# Side-chain replacements in a minibinder against a PemK/MazF family toxin

Target, a type II toxin-antitoxin system PemK/MazF family toxin from Faecalibaculum rodentium: MEDKEIKRGDVFWVDVPAFTRHVAQKIRPCVVISNDRVNKTDNNIMVVPLTHSIKRLDLACNVMVDSLHSVAKCNTVMTVGRELILSKYSEVTQWELQHISAAVATHICG

Starting minibinder, 72 residues: QPSPWMQALQAMLVAARAKAAANGMTAKQRRKMIFGMLKMMRRMRGEKPYDEDEEDPLDKDEEEQDEAADAQ

Here is the predicted structure of the unmutated complex.
């Protein structure tokens, strides 16, 4: 019935593979940060995971997503295949999306 | 949904971390201070506090870096 439509700023449950010695495979909420032209045509979707932990909000790469009582870990940009993007959970506000995008860009480029 | 308010808050927390580190606070002391500030702010807004008990593997590398730096 429904083909999942993946848009920048959407929050999906994503089957995130293990990627550090502390982080095992787990289904997590993630914000889509790739642009919609890419999201429409590419199998590779870029996402940032969300956590409820506020312990490291003192780091600029950890952006408050207050509307979802969550923190976006903008030092943890992942590319996942579309098959690992499961169901839509929510979406961030436009302002939160701008913050997340800026934090990712700063973490990459300084 | 006033995102400019949240941006200003995080800038203040980042600056507070830097000042506390310059004043010799340990990583543990800084985290307690920052968390206290967040709890107070959310209480002032009448919002539900974040769960302070949770462990999150996504934070572990960051915490280990801070603690290692303090041990030097």
């Amino acid at each position: 019935m429904e083909d999942k439509e993946i848009k920048r700023g959407d929050v999906f449950w994503v089957d995130v593979p293990a990627f550090t010695r502390h982080v095992a495979q787990k289904i997590r909420p993630c914000v889509v940060i790739s642009n919609d032209r890419v999201n429409k045509t590419d199998n590779n979707i870029m996402v940032v995971p969300l956590t409820h932990s506020i312990k490291r909000l003192d780091l600029a790469c950890n952006v408050m997503v207050d509307s979802l009582h969550s923190v976006a870990k903008c030092n943890t940009v992942m590319t996942v295949g579309r098959e690992l993007i499961l169901s839509k959970y929510s979406e961030v506000t436009q302002w939160e999306l701008q913050h997340i995008s800026a934090a990712v860009a700063t973490h990459i480029c300084g | 949904q006033p995102s400019p308010w949240m941006q200003a808050l995080q800038a203040m927390l980042v600056a507070a971390r830097a000042k506390a580190a310059a004043n010799g606070m340990t990583a543990k002391q800084r985290r307690k201070m920052i968390f206290g500030m967040l709890k107070m702010m959310r209480r002032m807004r009448g919002e539900k506090p974040y769960d302070e008990d949770e462990e999150d593997p996504l934070d572990k590398d960051e915490e280990e870096q801070d603690e290692a730096a303090d041990a030097q």

The site lay mostly on target loops, including Phe19 to Val23 and His52 to Cys61, with strand residues such as Met64 and Lys73 and the helical Trp95 and His99. All structures and binding outcomes here were computed, not measured. Each variant was made from the incumbent, the best design so far, and compared with it.

## The binder's N-terminus, first helix and third helix

M6V/R17M changed two residues of the binder's first helix. The starting design had no reliable placement on the target, so none of its residues had assignable contacts. This variant was predicted to be a weaker binder than the incumbent, and its placement was also uncertain. Valine's low helix propensity or the loss of arginine's charge may have mattered, but the two were not separated.

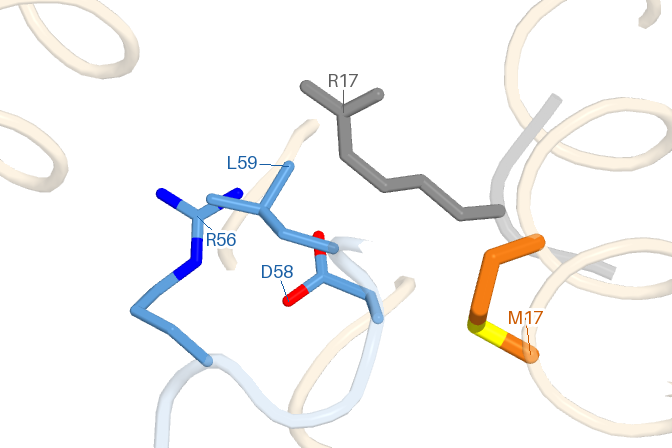
R17M is shown with target Arg56, Asp58 and Leu59, the old side chain in gray, the new one in orange and the target's residues in blue. The close-ups each come from a single predicted structure, whose polar contacts are dashed; some don't hold up in repeat predictions, and the text doesn't count them.

Q7I exchanged a polar glutamine in the first helix for a branched hydrocarbon. The models classed it as affinity-preserving. No dependable pose emerged, so nothing showed that the added hydrophobic surface had found a partner.

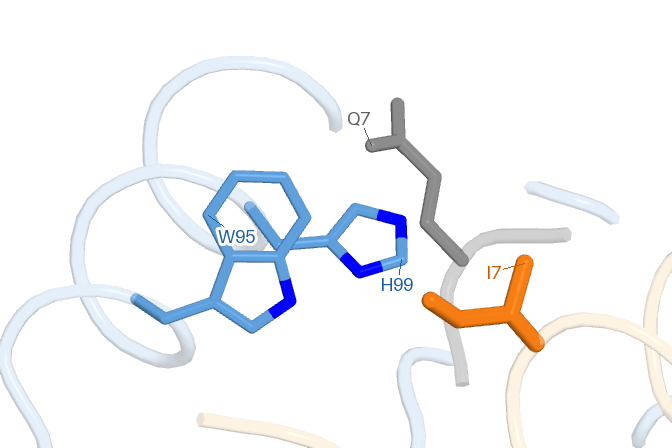
Q7I is shown with target Trp95 and His99.

S3V replaced a small polar residue in the binder's N-terminal loop. Carrying it, the binder was expected to attach with about equal firmness. The new valine rested against target Trp95, a reasonable hydrophobic pairing, but one that apparently added too little, and it was not kept.

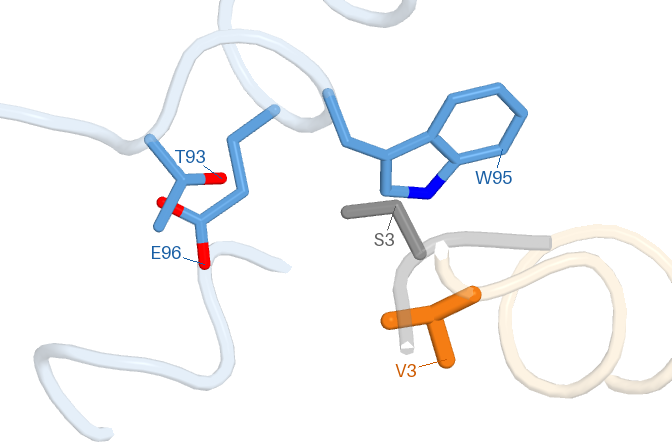
S3V is shown with target Thr93, Trp95 and Glu96.

D59P put proline in place of an aspartate in the third helix. The binder bearing it was modelled as engaging the target less tightly than the incumbent. Its position remained unresolved, so contacts offered no explanation. Proline removes both a negative charge and a backbone hydrogen-bond donor, and either loss could have hurt.

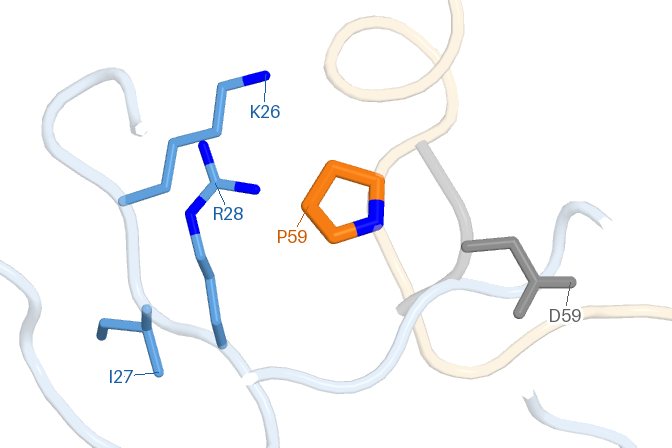
D59P is shown with target Lys26, Ile27 and Arg28, the old binder laid onto the new pose.

K60Q removed the positive charge from the next residue of that helix. In predicted binding, this variant was no different from the incumbent. Neutralizing this lysine did not give the binder a definite pose.

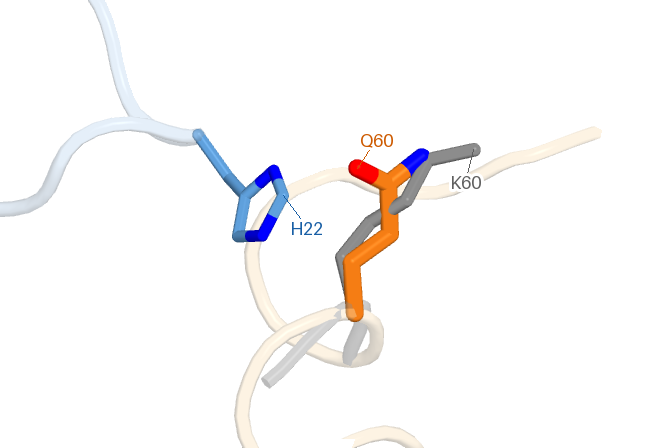
K60Q is shown with target His22.

Q1T shortened the binder's first residue while keeping it polar. The replacement was computed to preserve affinity, and the docking stayed uncertain. Chain ends are often mobile, which may explain the indifference.

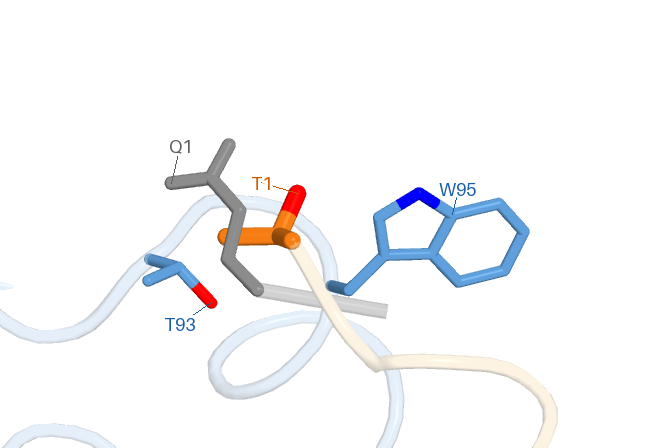
Q1T is shown with target Thr93 and Trp95.

Q1V made the same terminal position nonpolar. With it, the binder was predicted to hold on about as firmly as before, again without a trustworthy pose. Threonine and valine are similar in shape, so the two results suggested that polarity mattered little here.

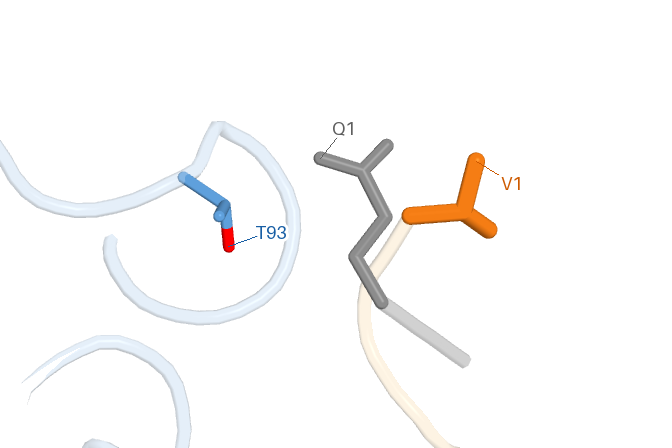
Q1V is shown with target Thr93.

L13I/R17V placed two beta-branched residues in the first helix. This binder was expected to engage less tightly than the incumbent, and it could not be placed reliably. Both variants that removed binder Arg17 had now fared worse, but each carried a second replacement, so the arginine could not be singled out.

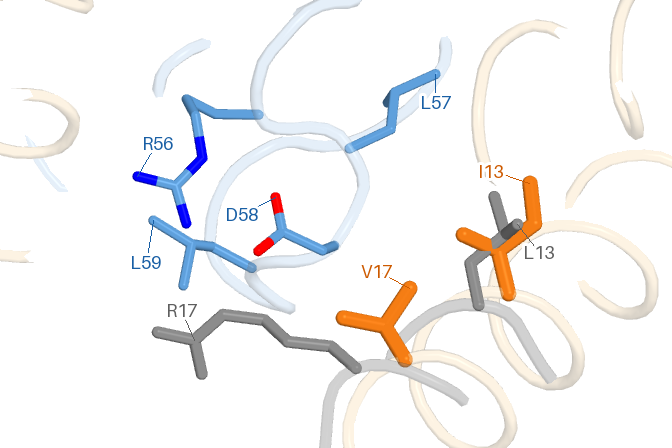
L13I/R17V is shown with target Arg56, Leu57, Asp58 and Leu59.

## Around target Ile54 and His22

D51G/D61E removed a side chain from the loop before the binder's third helix and lengthened an acidic one within that helix. Neither aspartate had known contacts, since the incumbent was still the starting design. The variant was predicted to be a far stronger binder and became the incumbent.

In the resulting pose, binder Gly51 formed a backbone-to-backbone hydrogen bond with target Ile54, and binder Glu61 lay against target His22. Glycine may have let the loop bend toward the target, while glutamate's extra methylene may have supplied reach. Neither replacement was tested alone, so the credit belonged to the pair.

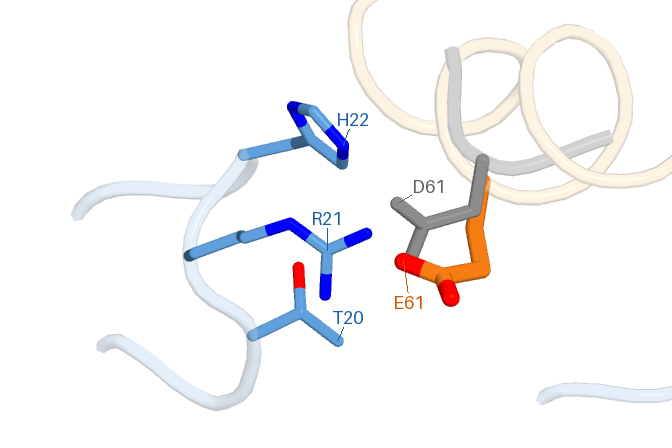
D61E is shown with target Thr20, Arg21 and His22.

E52A truncated a binder loop glutamate that leaned on target Ile54. The models marked it as sharply affinity-lowering. Alanine only grazed target Ile54 and Lys55, and binder Gln10 left target His99, although binder Tyr50 gained contact with target Met64. Glutamate's methylene groups can cover a hydrophobic neighbor, and losing that cover may have unsettled the loop.

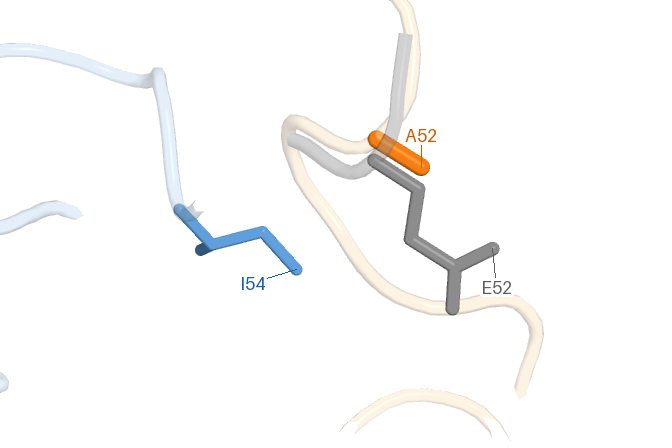
E52A is shown with target Ile54.

## Around target Leu57, Asp58 and Met64

L13A cut back a first-helix leucine that only brushed target Leu57. Carrying it, the binder was predicted to attach far less firmly. Alanine sat against target Asp58, and contacts shifted along the helix. Binder Arg17 lost its hydrogen bond to the backbone of target Leu57. Binder Gln10 left target Trp95 and His99 to bond with the backbone of target Leu59 and Asn62, while binder Gln7 met target His99. The leucine probably helped position the whole helix, a role its light contact concealed.

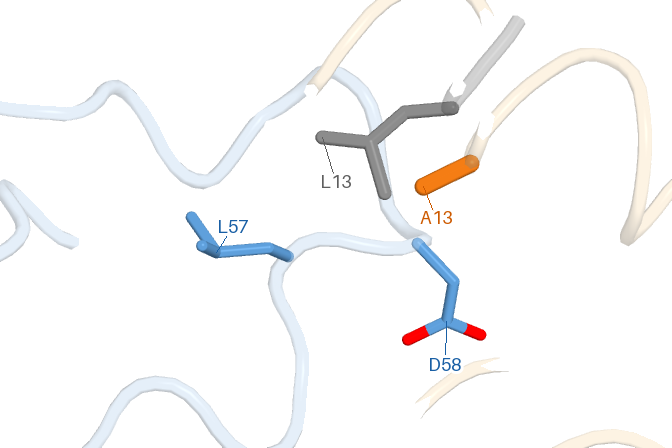
L13A is shown with target Leu57 and Asp58, the old binder laid onto the new pose.

L38V shortened a second-helix leucine that touched target Ile54 and Leu57. The binder bearing it was computed to engage more tightly than the incumbent, and the replacement was carried forward. Valine kept only the Leu57 contact, and binder Leu13 now settled against that same target residue. The binder gave up contacts from its Arg17 to target Leu59, its Tyr50 to target Asp66 and its Leu58 to target Arg28. A smaller side chain may have let the helices fit better around target Leu57, though the contacts alone did not explain the gain.

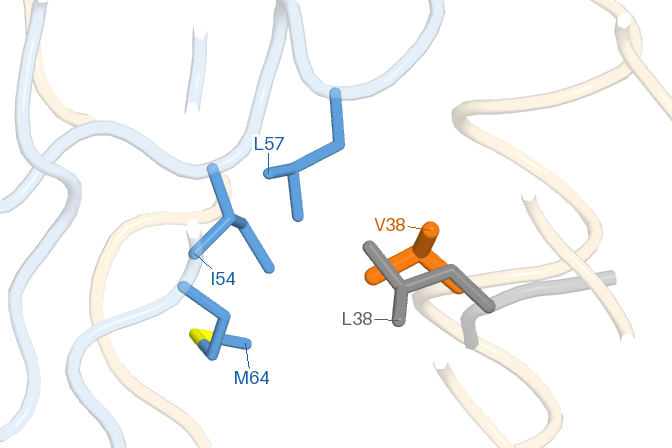
L38V is shown with target Ile54, Leu57 and Met64.

R42F, one helical turn farther on, replaced an arginine that scarcely reached target Ile54 and Met64. This variant was a stronger predicted binder and became the incumbent. Phenylalanine packed against both residues, and its ring probably suited that nonpolar patch better than a charged group had. Binder Tyr50 also met target Met64 and regained its hydrogen bond to target Asp66. The backbone bond between binder Gly51 and target Ile54 disappeared, so it seemed dispensable in this setting.

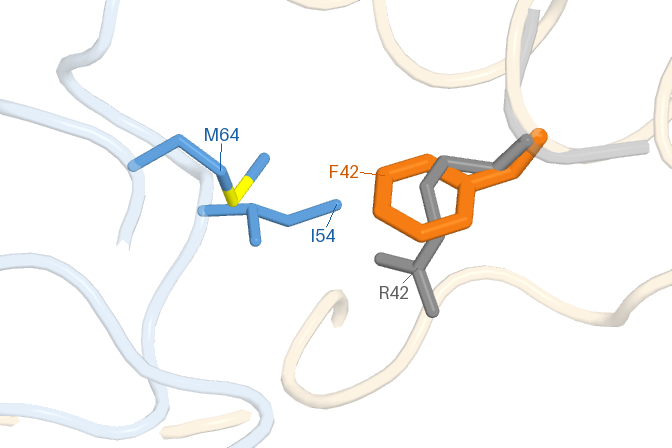
R42F is shown with target Ile54 and Met64.

R30H altered a second-helix arginine that lay against target Asp58 and formed a salt bridge with it, while sitting near the like charge of target Arg56. The replacement was predicted to lower affinity. Histidine made only glancing contact with target Asp58, and a new hydrogen bond from the backbone of binder Glu62 to target Arg56 did not compensate. Shorter and mostly neutral, histidine probably lost more with the salt bridge than it gained by easing repulsion.

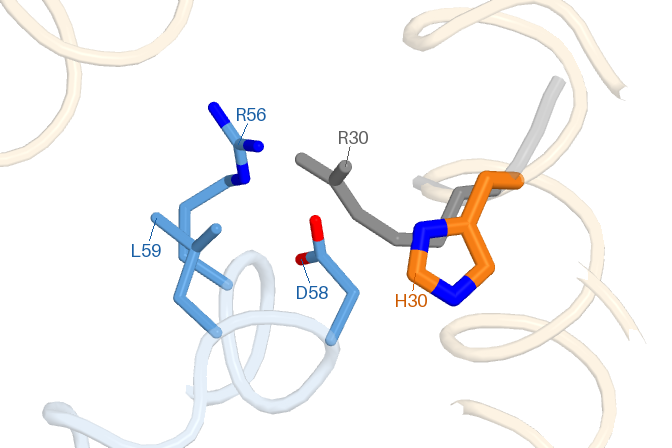
R30H is shown with target Arg56, Asp58 and Leu59.

## The third helix and the target loop from Phe19 to Val23

E61L replaced the binder glutamate that hydrogen-bonded to target Thr20 and touched both Thr20 and His22. With leucine, the binder was expected to attach about as firmly, and the incumbent stayed. Leucine contacted target His22 and Val23, while binder Glu64 lost its salt bridge to target Arg21. New hydrophobic contact may have roughly offset the lost polar bonds.

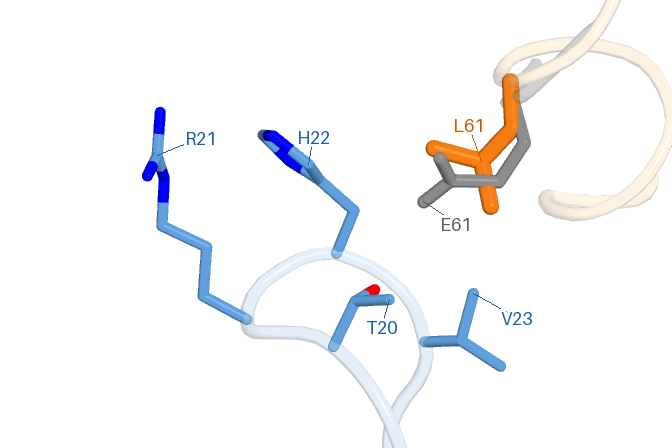
E61L is shown with target Thr20, Arg21, His22 and Val23.

E64Y changed the binder glutamate that paired with target Arg21 and both touched and hydrogen-bonded to target His22. In the models, this binder engaged about as tightly as the incumbent, which was retained. Tyrosine found no lasting contact. The glutamate's interactions were apparently worth little overall, as is common for polar contacts that compete with water.

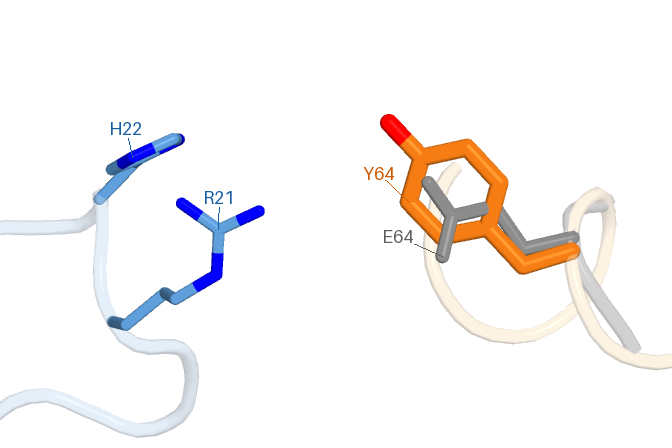
E64Y is shown with target Arg21 and His22.

L58F enlarged a third-helix leucine resting on target Pro49 and Lys73. The variant was essentially no different from the incumbent in predicted binding and was not adopted. Phenylalanine kept both contacts and added target Phe19, Val23, Thr51 and Thr76. Binder Trp5, Pro49 and Tyr50 also gained contacts. However, binder Asp56 lost its salt bridge to target Arg28, and binder Glu54 and Asp59 lost their packing against target Ser53 and Arg56, respectively. The ring may have filled more space at the expense of its acidic neighbors.

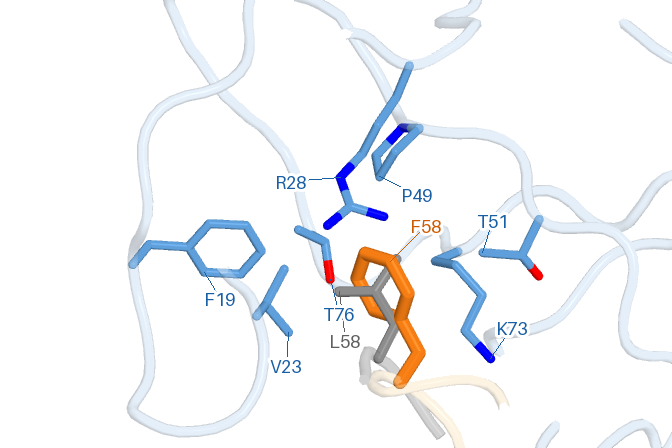
L58F is shown with target Phe19, Val23, Arg28, Pro49, Thr51, Lys73 and Thr76.

## The whole interface

The best design carried L38V/R42F/D51G/D61E. It had a confidently modelled interface and was predicted to bind far better than the start.

Its sequence: QPSPWMQALQAMLVAARAKAAANGMTAKQRRKMIFGMVKMMFRMRGEKPYGEDEEDPLDKEEEEQDEAADAQ

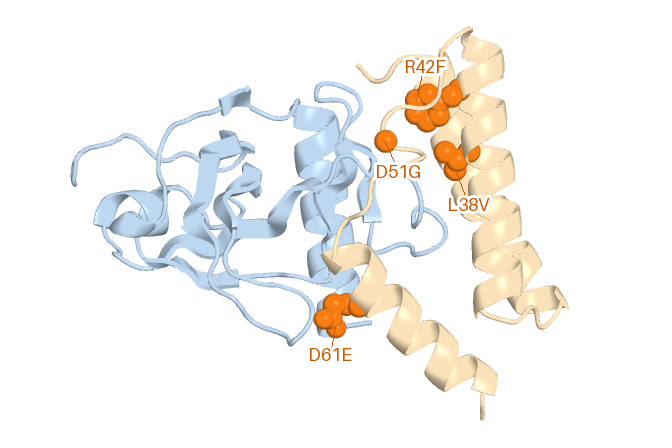
The final complex is shown with the target in pale blue, the binder in pale orange and the side chains that differ from the start as orange spheres.

The predictions favored well-fitted hydrophobic cover over target Ile54, Leu57 and Met64. On the binder, that meant leucine over alanine at 13, valine over leucine at 38 and phenylalanine over arginine at 42, with Met6, Leu9, Phe35 and Tyr50 also touching the patch. Beside it, target Asp58 appeared to prefer a long, positive partner at binder position 30, and binder Arg17 bonded to the adjacent target backbone.

In the binder's loop and third helix, the predictions favored Gly51 together with Glu61, although leucine served about as well at 61, and they preferred glutamate to alanine at 52. Binder Asp56 paired with target Arg28, and binder Asp59 and Glu62 with target Lys73, though the individual worth of those salt bridges was not established.

The models argued against alanine at binder position 13 or 52, histidine at 30, proline at 59, and the paired first-helix replacements that removed Arg17 while adding beta-branching. The replacements at 1, 3, 7 and 60 in the starting design, and the aromatic rings later tried at 58 and 64, brought no predicted benefit. Overall, the predictions favored side chains of suitable size and charge over those that simply touched more of the target.